# Reshaping a nanobody against a phage CII family protein

The binder covers a patch of helices and adjoining loops on a phage regulatory CII family protein from Desulfovibrionaceae. This surface mixes charged and amide side chains with an aromatic ring and small aliphatic groups. Structures and binding effects here are all computed, and nothing is measured in the laboratory.

Target: MRETVTRITQNMVLGARQSKWVAEQIGKPYPTMMRELNPYDQSAKLGADTLLEIMRVTRDISALEFMAKELGYQLAPVESRKASGLGEE

Starting nanobody: QVQLAESGGGLVQPGGSLRLSCSASGGDFREYILGWYRQAPGKQRELVASILNLLIIRTNYADSVKGRFTISRDNVEKRVYLEMNNLKPEDTAVYYCNAGNPSVSYWGQGTQVTVSS

Co-folded model of the target and the binder:
């Protein structure tokens, strides 16, 4: 099966010991989240905002890394700017 | 291991306000999503509010409490708060503090909130 953002995100959630807890934190019923994460479900699609929330909650950015690589980019953490961010508005 | 302790529950009339507090000890407090759950007699425990504090603070609320409840956290004092306004009889429940991540949850012992009509 070809790698997709949806498939990678499904694996991020299925790897969690508390996948139902993940759904709670993003404000979705667990069955709804899992339908959206099923790459073969033509009636449910993974939204970009849902993807972002899943990455925030799991602290797993594998899907973002995949997207960056597919577009010819690499990622760098913003924590290197933490000290300069203290004074920003 | 994280230990959580709730306080601030009590008896209040409809339309009243309460502020729940939860103190955390042990572990890295910033590593967890903090939340408040509640459980009424004969019902399943439900998420009321949660707060994630990475680069951007993100909060989530149950629809039944939006606009009435506010969650906040104090990373220095290692506390999480639930400010409850315009309380209704259906808010009556034991309220639990939670600290969780995808692998584990830690729970407090709970504090009773009773809204008598």
């Amino acid at each position: 099966m070809r790698e997709t953002v949806t498939r990678i995100t499904q694996n991020m959630v299925l790897g969690a010991r508390q996948s139902k807890w993940v759904a709670e934190q993003i404000g979705k019923p667990y069955p709804t989240m899992m339908r959206e994460l099923n790459p073969y479900d033509q009636s449910a699609k993974l939204g970009a905002d849902t993807l972002l929330e899943i990455m925030r909650v799991t602290r797993d950015i594998s899907a973002l890394e995949f997207m960056a690589k597919e577009l010819g980019y690499q990622l760098a953490p913003v924590e290197s700017r933490k000290a300069s961010g203290l004074g920003e508005e | 291991q994280v230990q959580l302790a709730e306080s601030g529950g009590g008896l209040v009339q409809p339309g009243g306000s309460l502020r729940l507090s939860c103190s955390a000890s042990g572990g890295d407090f910033r590593e967890y999503i903090l939340g408040w759950y509640r459980q009424a007699p004969g019902k399943q425990r439900e998420l009321v509010a949660s707060i994630l504090n990475l680069l951007i603070i993100r909060t989530n609320y149950a629809d039944s409490v939006k606009g009435r409840f506010t969650i906040s956290r104090d990373n220095v004092e290692k506390r999480v708060y639930l400010e409850m306004n315009n309380l209704k009889p259906e808010d009556t429940a034991v309220y639990y503090c939670n600290a969780g991540n995808p692998s584990v949850s830690y729970w407090g012992q709970g504090t009773q909130v009773t809204v008598s009509s």

Numbering is sequential along each chain, with no antibody scheme. Replacements are always in the binder, and each variant is compared with the parent, the best design so far.

## 1. Positions 32 and 101

Y to F at position 32 and N to S at 101 are expected to leave binding about as it is. Neither ring at 32 has a steady contact. Position 101 hydrogen-bonds to target Q18 through its backbone, which serine does too. The parent stays.

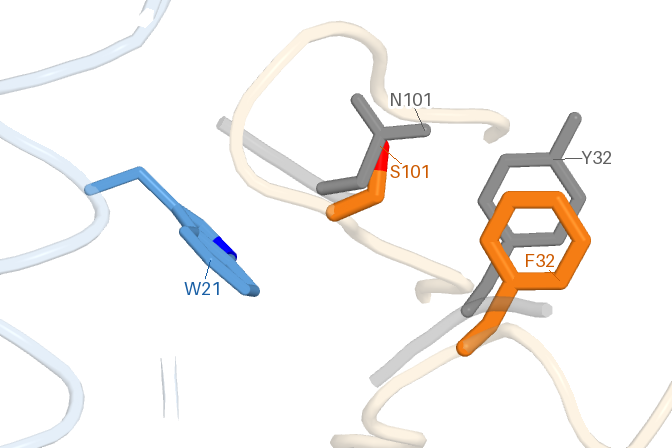
N to S at 101 and Y to F at 32 near target W21, with old side chains gray, new ones orange and target residues blue. Throughout, dashed lines are the polar contacts of just the one model drawn; some don't hold up in repeat predictions, and the text doesn't count them.

## 2. Positions 50, 55 and 102

With S to R at 50, L to M at 55 and P to W at 102, predicted affinity falls behind the parent's. No reliable placement emerges. In the parent, S50 hydrogen-bonds to target Q25, L55 touches target V78, and P102 rests against target W21 and T58. Bulk at 50 or 102 may be the obstacle.

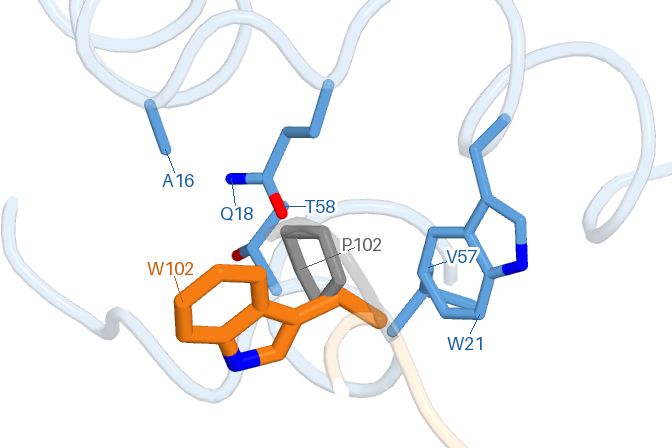
P to W at 102, with target A16, Q18, W21, V57 and T58.

## 3. Positions 55, 104 and 105

Predicted binding after L to R at 55, V to I at 104 and S to V at 105: improved, tentatively. Valine at 105, in CDR3, trades a hydrogen bond to target Q18 for packing against Q18 and W21, plausibly a good use of that ring's nonpolar face. R55 still touches target V78, while I104 only grazes Q18. Binder N98 gains a hydrogen bond to target W21. All three replacements carry forward, with credit unresolved.

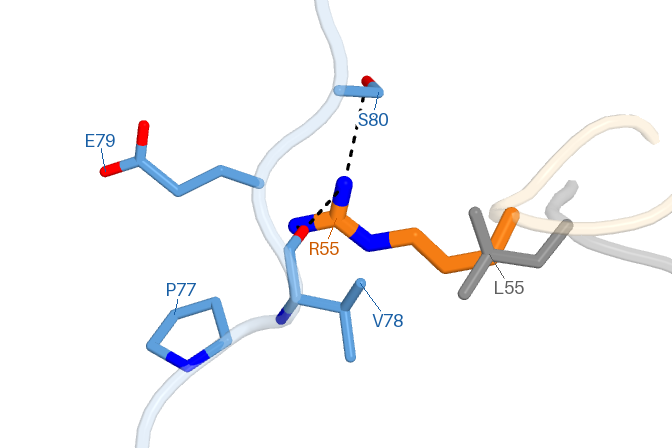
L to R at 55, with target P77, V78, E79 and S80.

## 4. Positions 30 and 102

The variant with R to Q at 30 and P to F at 102 probably binds far worse, and the model cannot place it confidently. The parent's R30 bonds to target R59 through its backbone, which glutamine could also do. Suspicion falls on losing P102, which nestles against target A16 and T58 and pairs its backbone with those of target R17 and Q18.

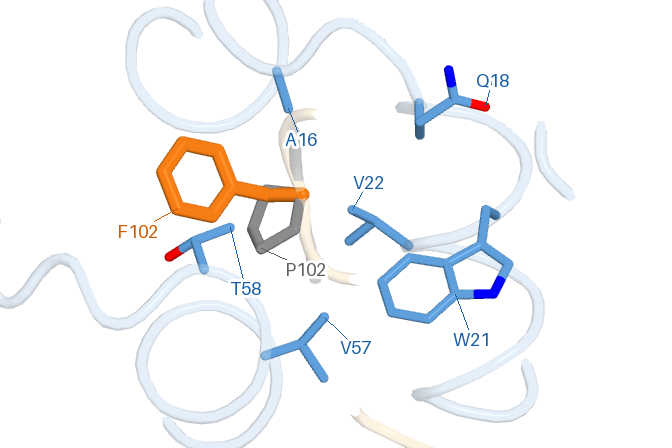
P to F at 102, with target A16, Q18, W21, V22, V57 and T58.

## 5. Positions 102, 103 and 104

P to F at 102, S to Y at 103 and I to L at 104 are expected to weaken binding greatly. The complex is again uncertain. S103 and I104 only brush the target, so the proline looks like the costlier loss.

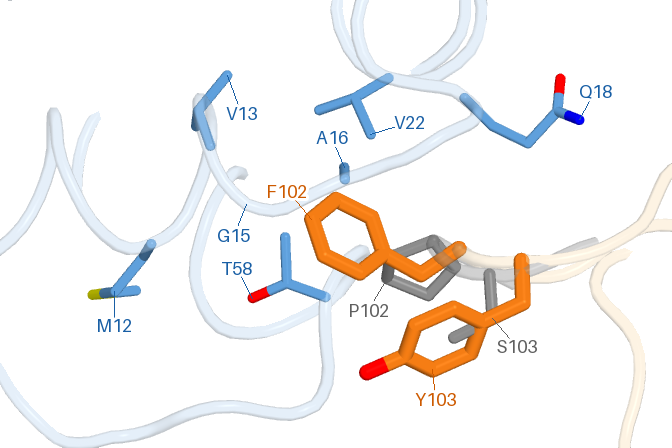
P to F at 102 and S to Y at 103, near target A16, Q18, V22 and T58.

## 6. Positions 30, 50 and 102

With R to D at 30, S to L at 50 and P to E at 102, computed affinity comes out far behind, without a dependable pose. Leucine's side chain cannot hydrogen-bond to target Q25, and glutamate would bring charge to proline's snug site. Either could matter.

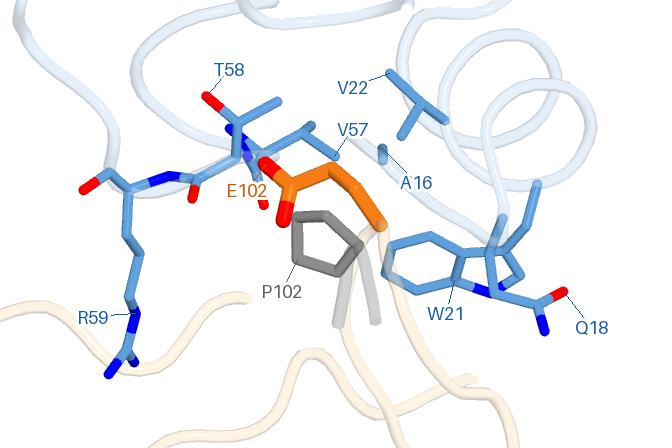
P to E at 102, laid onto the parent's pose, near target A16, Q18, W21 and T58.

## 7. Positions 30, 55 and 100

Modelled binding after R to E at 30, R to L at 55 and G to A at 100: sharply reduced, with no trustworthy placement. Leucine at 55 was accommodated in the starting design. G100 scarcely meets target W21, so contacts explain little, though CDR3 may need glycine's backbone freedom.

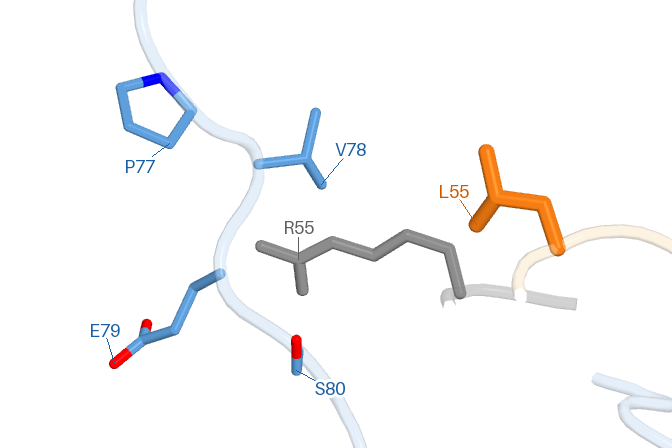
R to L at 55, with target P77, V78, E79 and S80.

## 8. Position 50

The variant with S to N at 50 is predicted to bind better. Serine in this CDR2 position hydrogen-bonds to target Q25. Asparagine keeps that bond and also reaches the Q25 backbone, presumably because its longer amide offers both donor and acceptor. This isolated replacement earns the credit and enters the parent.

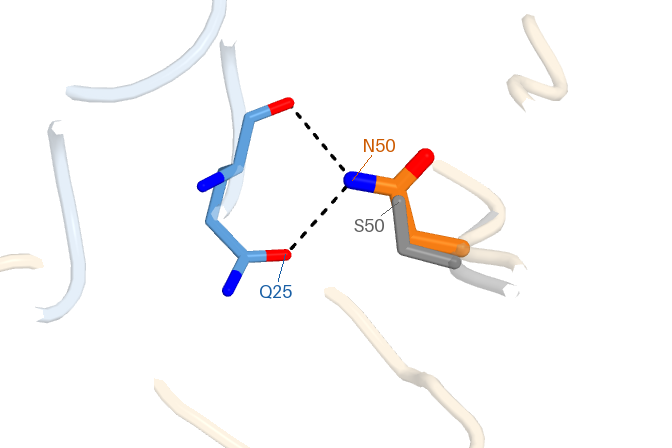
S to N at 50, with target Q25.

## 9. Positions 33, 101 and 104

I to S at 33, N to T at 101 and I to T at 104 are expected to weaken binding. In CDR1, I33 lies against target W21 and V57, whereas serine reaches only W21. Positions 101 and 104 remain marginal. A hydroxyl may be a poor substitute for hydrocarbon beside tryptophan.

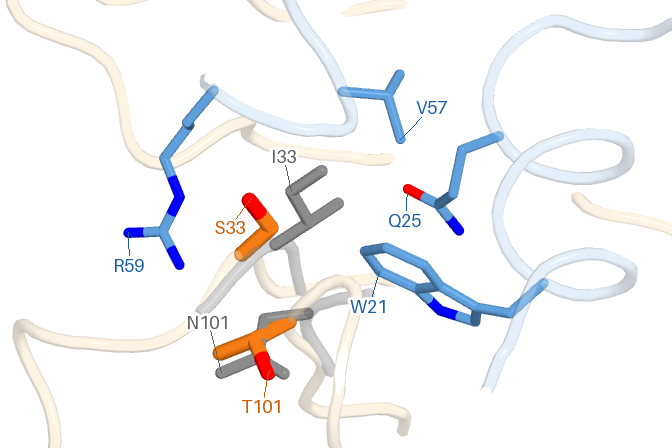
I to S at 33 and N to T at 101, with target W21, Q25, V57 and R59.

## 10. Positions 101, 102 and 103

With N to Y at 101, P to Y at 102 and S to H at 103, predicted affinity trails far behind. No convincing complex forms. Consecutive aromatic rings may crowd the loop where P102 meets the target's R17 and Q18 backbone.

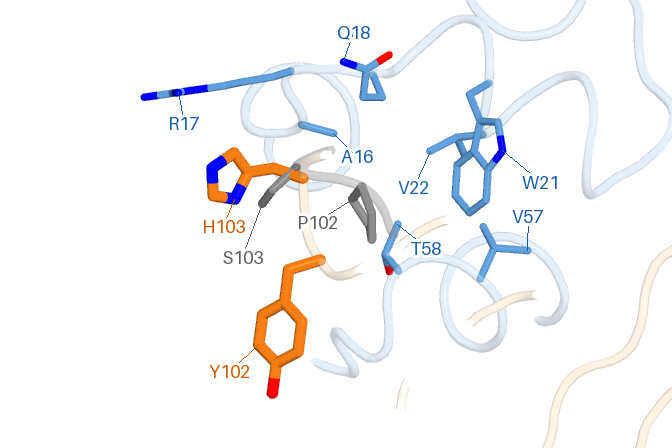
P to Y at 102 and S to H at 103, laid onto the parent's pose, near target A16, R17, Q18 and W21.

## 11. Positions 33 and 55

Computed binding after I to V at 33 and R to Y at 55: improved, tentatively. Valine keeps target W21 and releases target V57, which binder L52 now touches. Serine produced the same shift, suggesting that nonpolar character at 33 matters more than reaching V57. Tyrosine lies against target V78, replacing arginine's hydrogen bond to that residue's backbone. Both replacements carry forward.

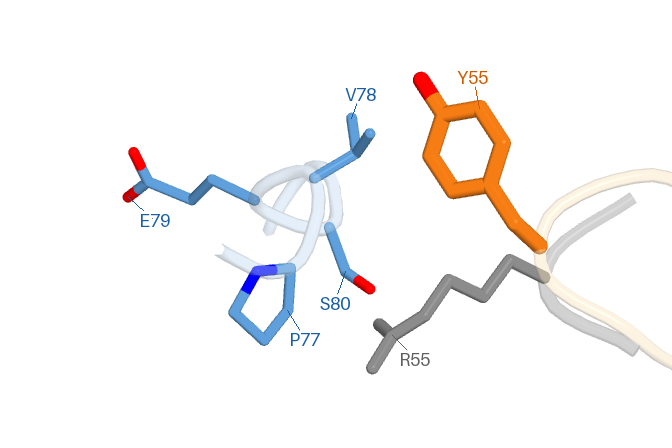
R to Y at 55, with target P77, V78, E79 and S80.

## 12. Positions 33, 50 and 105

The variant with V to I at 33, N to S at 50 and V to S at 105 probably binds far worse in the model. These reversions restore the starting contacts, including I33 against target V57 and S105 bonded to target Q18. The likely cost is losing the bond to target Q25's backbone and valine 105's packing against target W21.

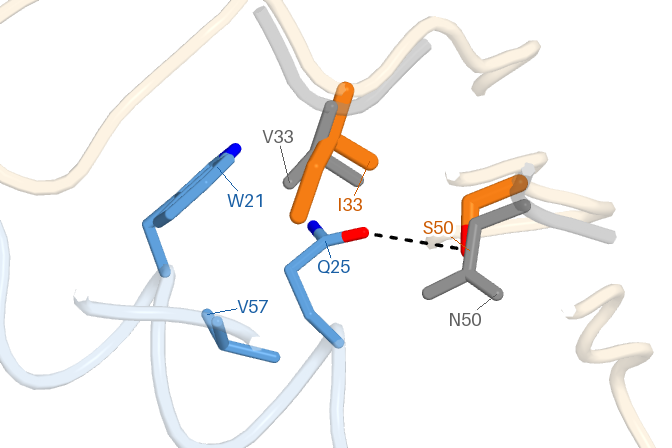
V to I at 33 and N to S at 50, with target W21, Q25 and V57.

## 13. Position 53

N to Y at 53 is expected to leave binding essentially unchanged. Asparagine has no steady contact, while the tyrosine's backbone hydrogen-bonds to target R59. A new contact need not bring a gain, and the parent stays.

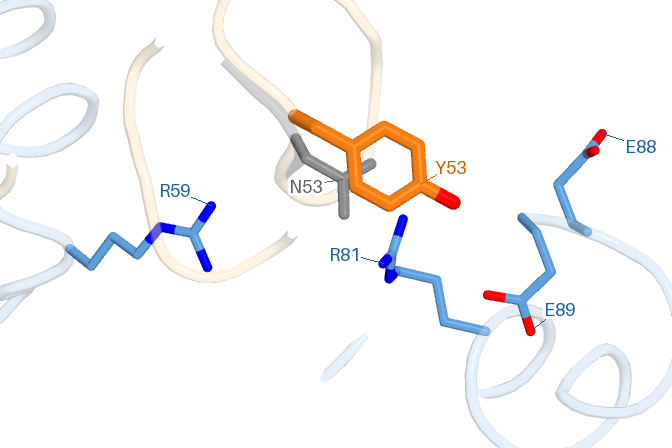
N to Y at 53, with target R59, R81, E88 and E89.

## 14. Positions 50, 54 and 100

With N to S at 50, L to E at 54 and G to A at 100, modelled affinity comes out far behind, and the pose is unresolved. L54 leans on target R56 and R59, so an acid might seem suitable. Its effect cannot be separated from the loss of N50, or from alanine at 100, shared with variant 7.

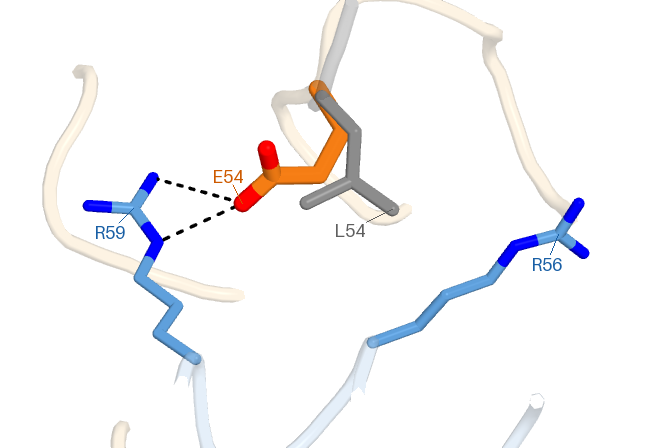
L to E at 54, with target R56 and R59.

## 15. Positions 30 and 54

Predicted binding after R to S at 30 and L to N at 54: about unchanged. Position 30 only skims target R59 either way. N54 gives up leucine's contact with R59 but still touches target R56 and hydrogen-bonds to its backbone, apparently an even trade. Neither replacement is kept.

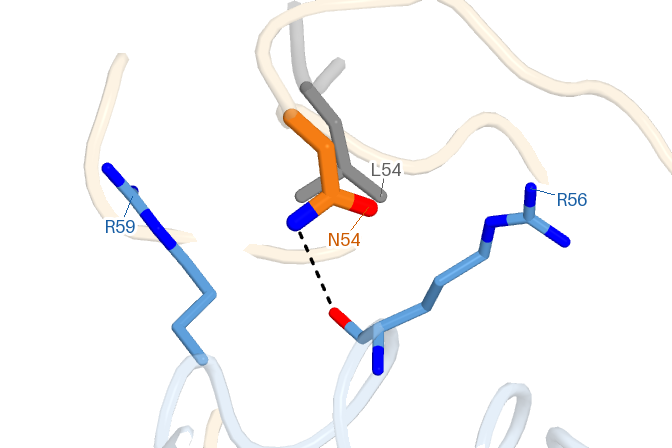
L to N at 54, with target R56 and R59.

## 16. Positions 101, 102 and 105

The variant with N to K at 101, P to A at 102 and V to I at 105 is predicted to bind far worse, with no settled placement. Alanine is small, so crowding at 102 cannot explain this. Proline's rigidity may matter, although lysine's charge or isoleucine's bulk beside target Q18 and W21 could also contribute.

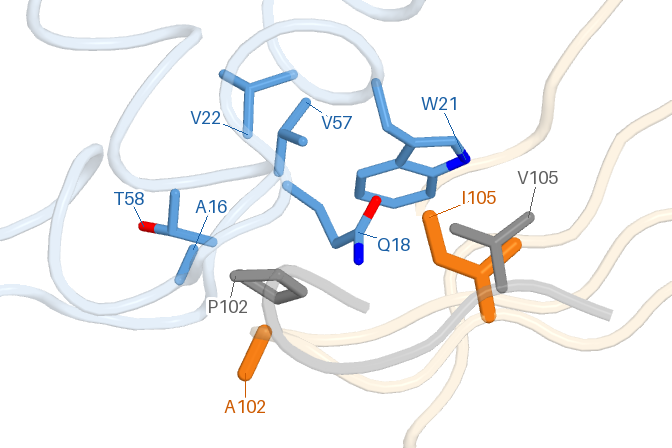
P to A at 102 and V to I at 105, near target A16, Q18, W21 and T58.

## 17. Positions 53, 54 and 55

N to Y at 53, L to A at 54 and Y to R at 55 are expected to improve binding. Y53 now lies against target V57 and R59 and hydrogen-bonds to V57's backbone. A54 loses leucine's contacts, and R55 leaves target V78, only grazing E79. Binder E31 gains a salt bridge to target R59, and binder I56 meets target R56. Since Y53 alone was neutral, its new neighbors may let it settle differently. All three carry forward.

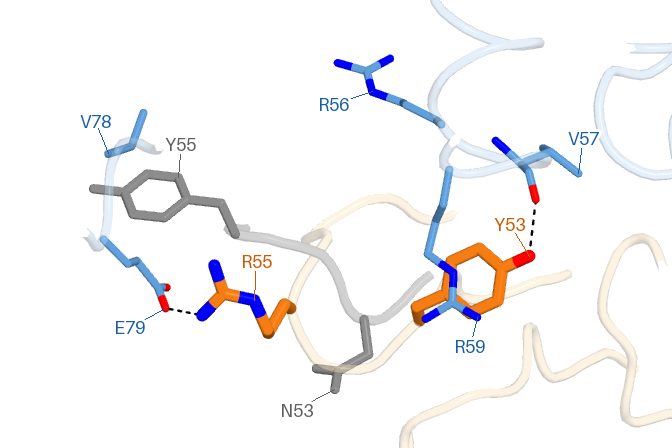
Y to R at 55 and N to Y at 53, with target R56, V57, R59, V78 and E79.

## 18. Positions 30 and 57

With R to E at 30 and I to L at 57, predicted affinity comes out even, and the parent stays. Neither position steadily contacts the target before or after. This tolerance of E30, albeit in a later parent, further implicates alanine at 100 in variant 7.

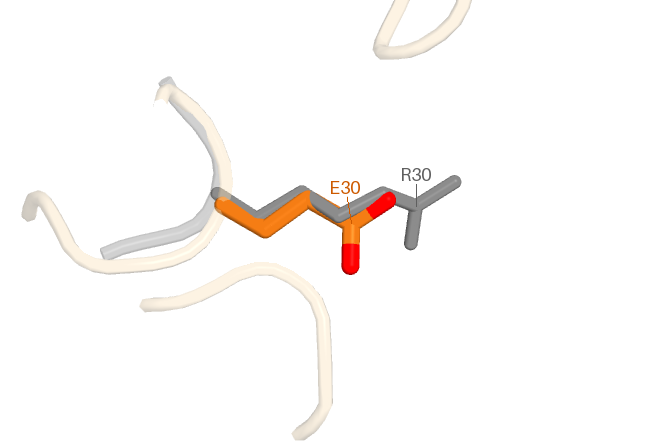
R to E at 30, with no target residue close enough to draw.

## 19. Positions 50, 55 and 103

Computed binding after N to G at 50, R to S at 55 and S to G at 103: reduced, tentatively. Glycine at 50 forfeits the hydrogen bonds to target Q25, the likeliest cause, as 55 and 103 had only faint contacts. Binder E31 also loses its backbone bond to target R59.

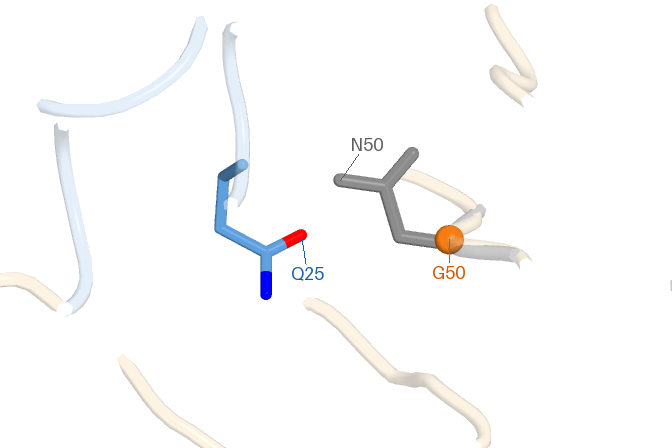
N to G at 50 near target Q25, with the old binder laid onto the new pose.

## What the target asks of a binder

Variant 17 is the overall best, predicted to bind far better than the start, with a confidently modelled interface.

Final design: QVQLAESGGGLVQPGGSLRLSCSASGGDFREYVLGWYRQAPGKQRELVANILYARIIRTNYADSVKGRFTISRDNVEKRVYLEMNNLKPEDTAVYYCNAGNPSIVYWGQGTQVTVSS

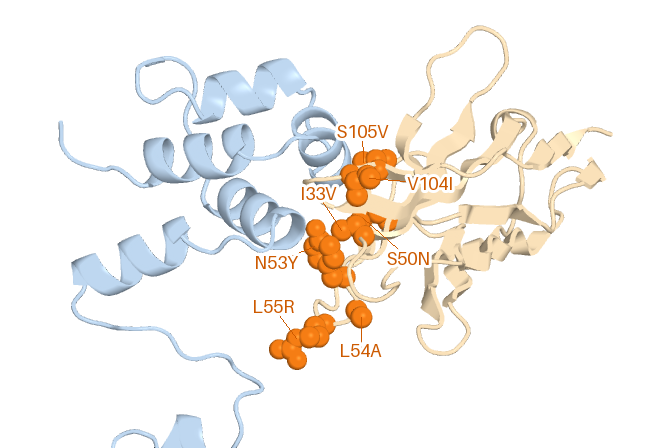
The final complex, with the target pale blue, the binder pale orange and side chains that differ from the start as orange spheres.

The predictions favor asparagine at binder position 50, hydrogen-bonding to target Q25 alongside framework Y37. Around target W21 they favor compact nonpolar side chains, V33 and V105, with N98 supplying a hydrogen bond. Binder P102 holds the target's A16 to Q18 loop and T58. Binder Y53, accompanied by A54 and R55, covers target V57 and R59, while binder E31 and R58 form salt bridges with target R59 and E53, respectively. Of these preferences, only N50's benefit is isolated.

Positions 30 and 57 appear permissive. The predictions argue against serine at 33, losing the amide at 50, and replacing G100 or P102. Every variant that alters either of those last residues loses its reliable pose, though always with other replacements present.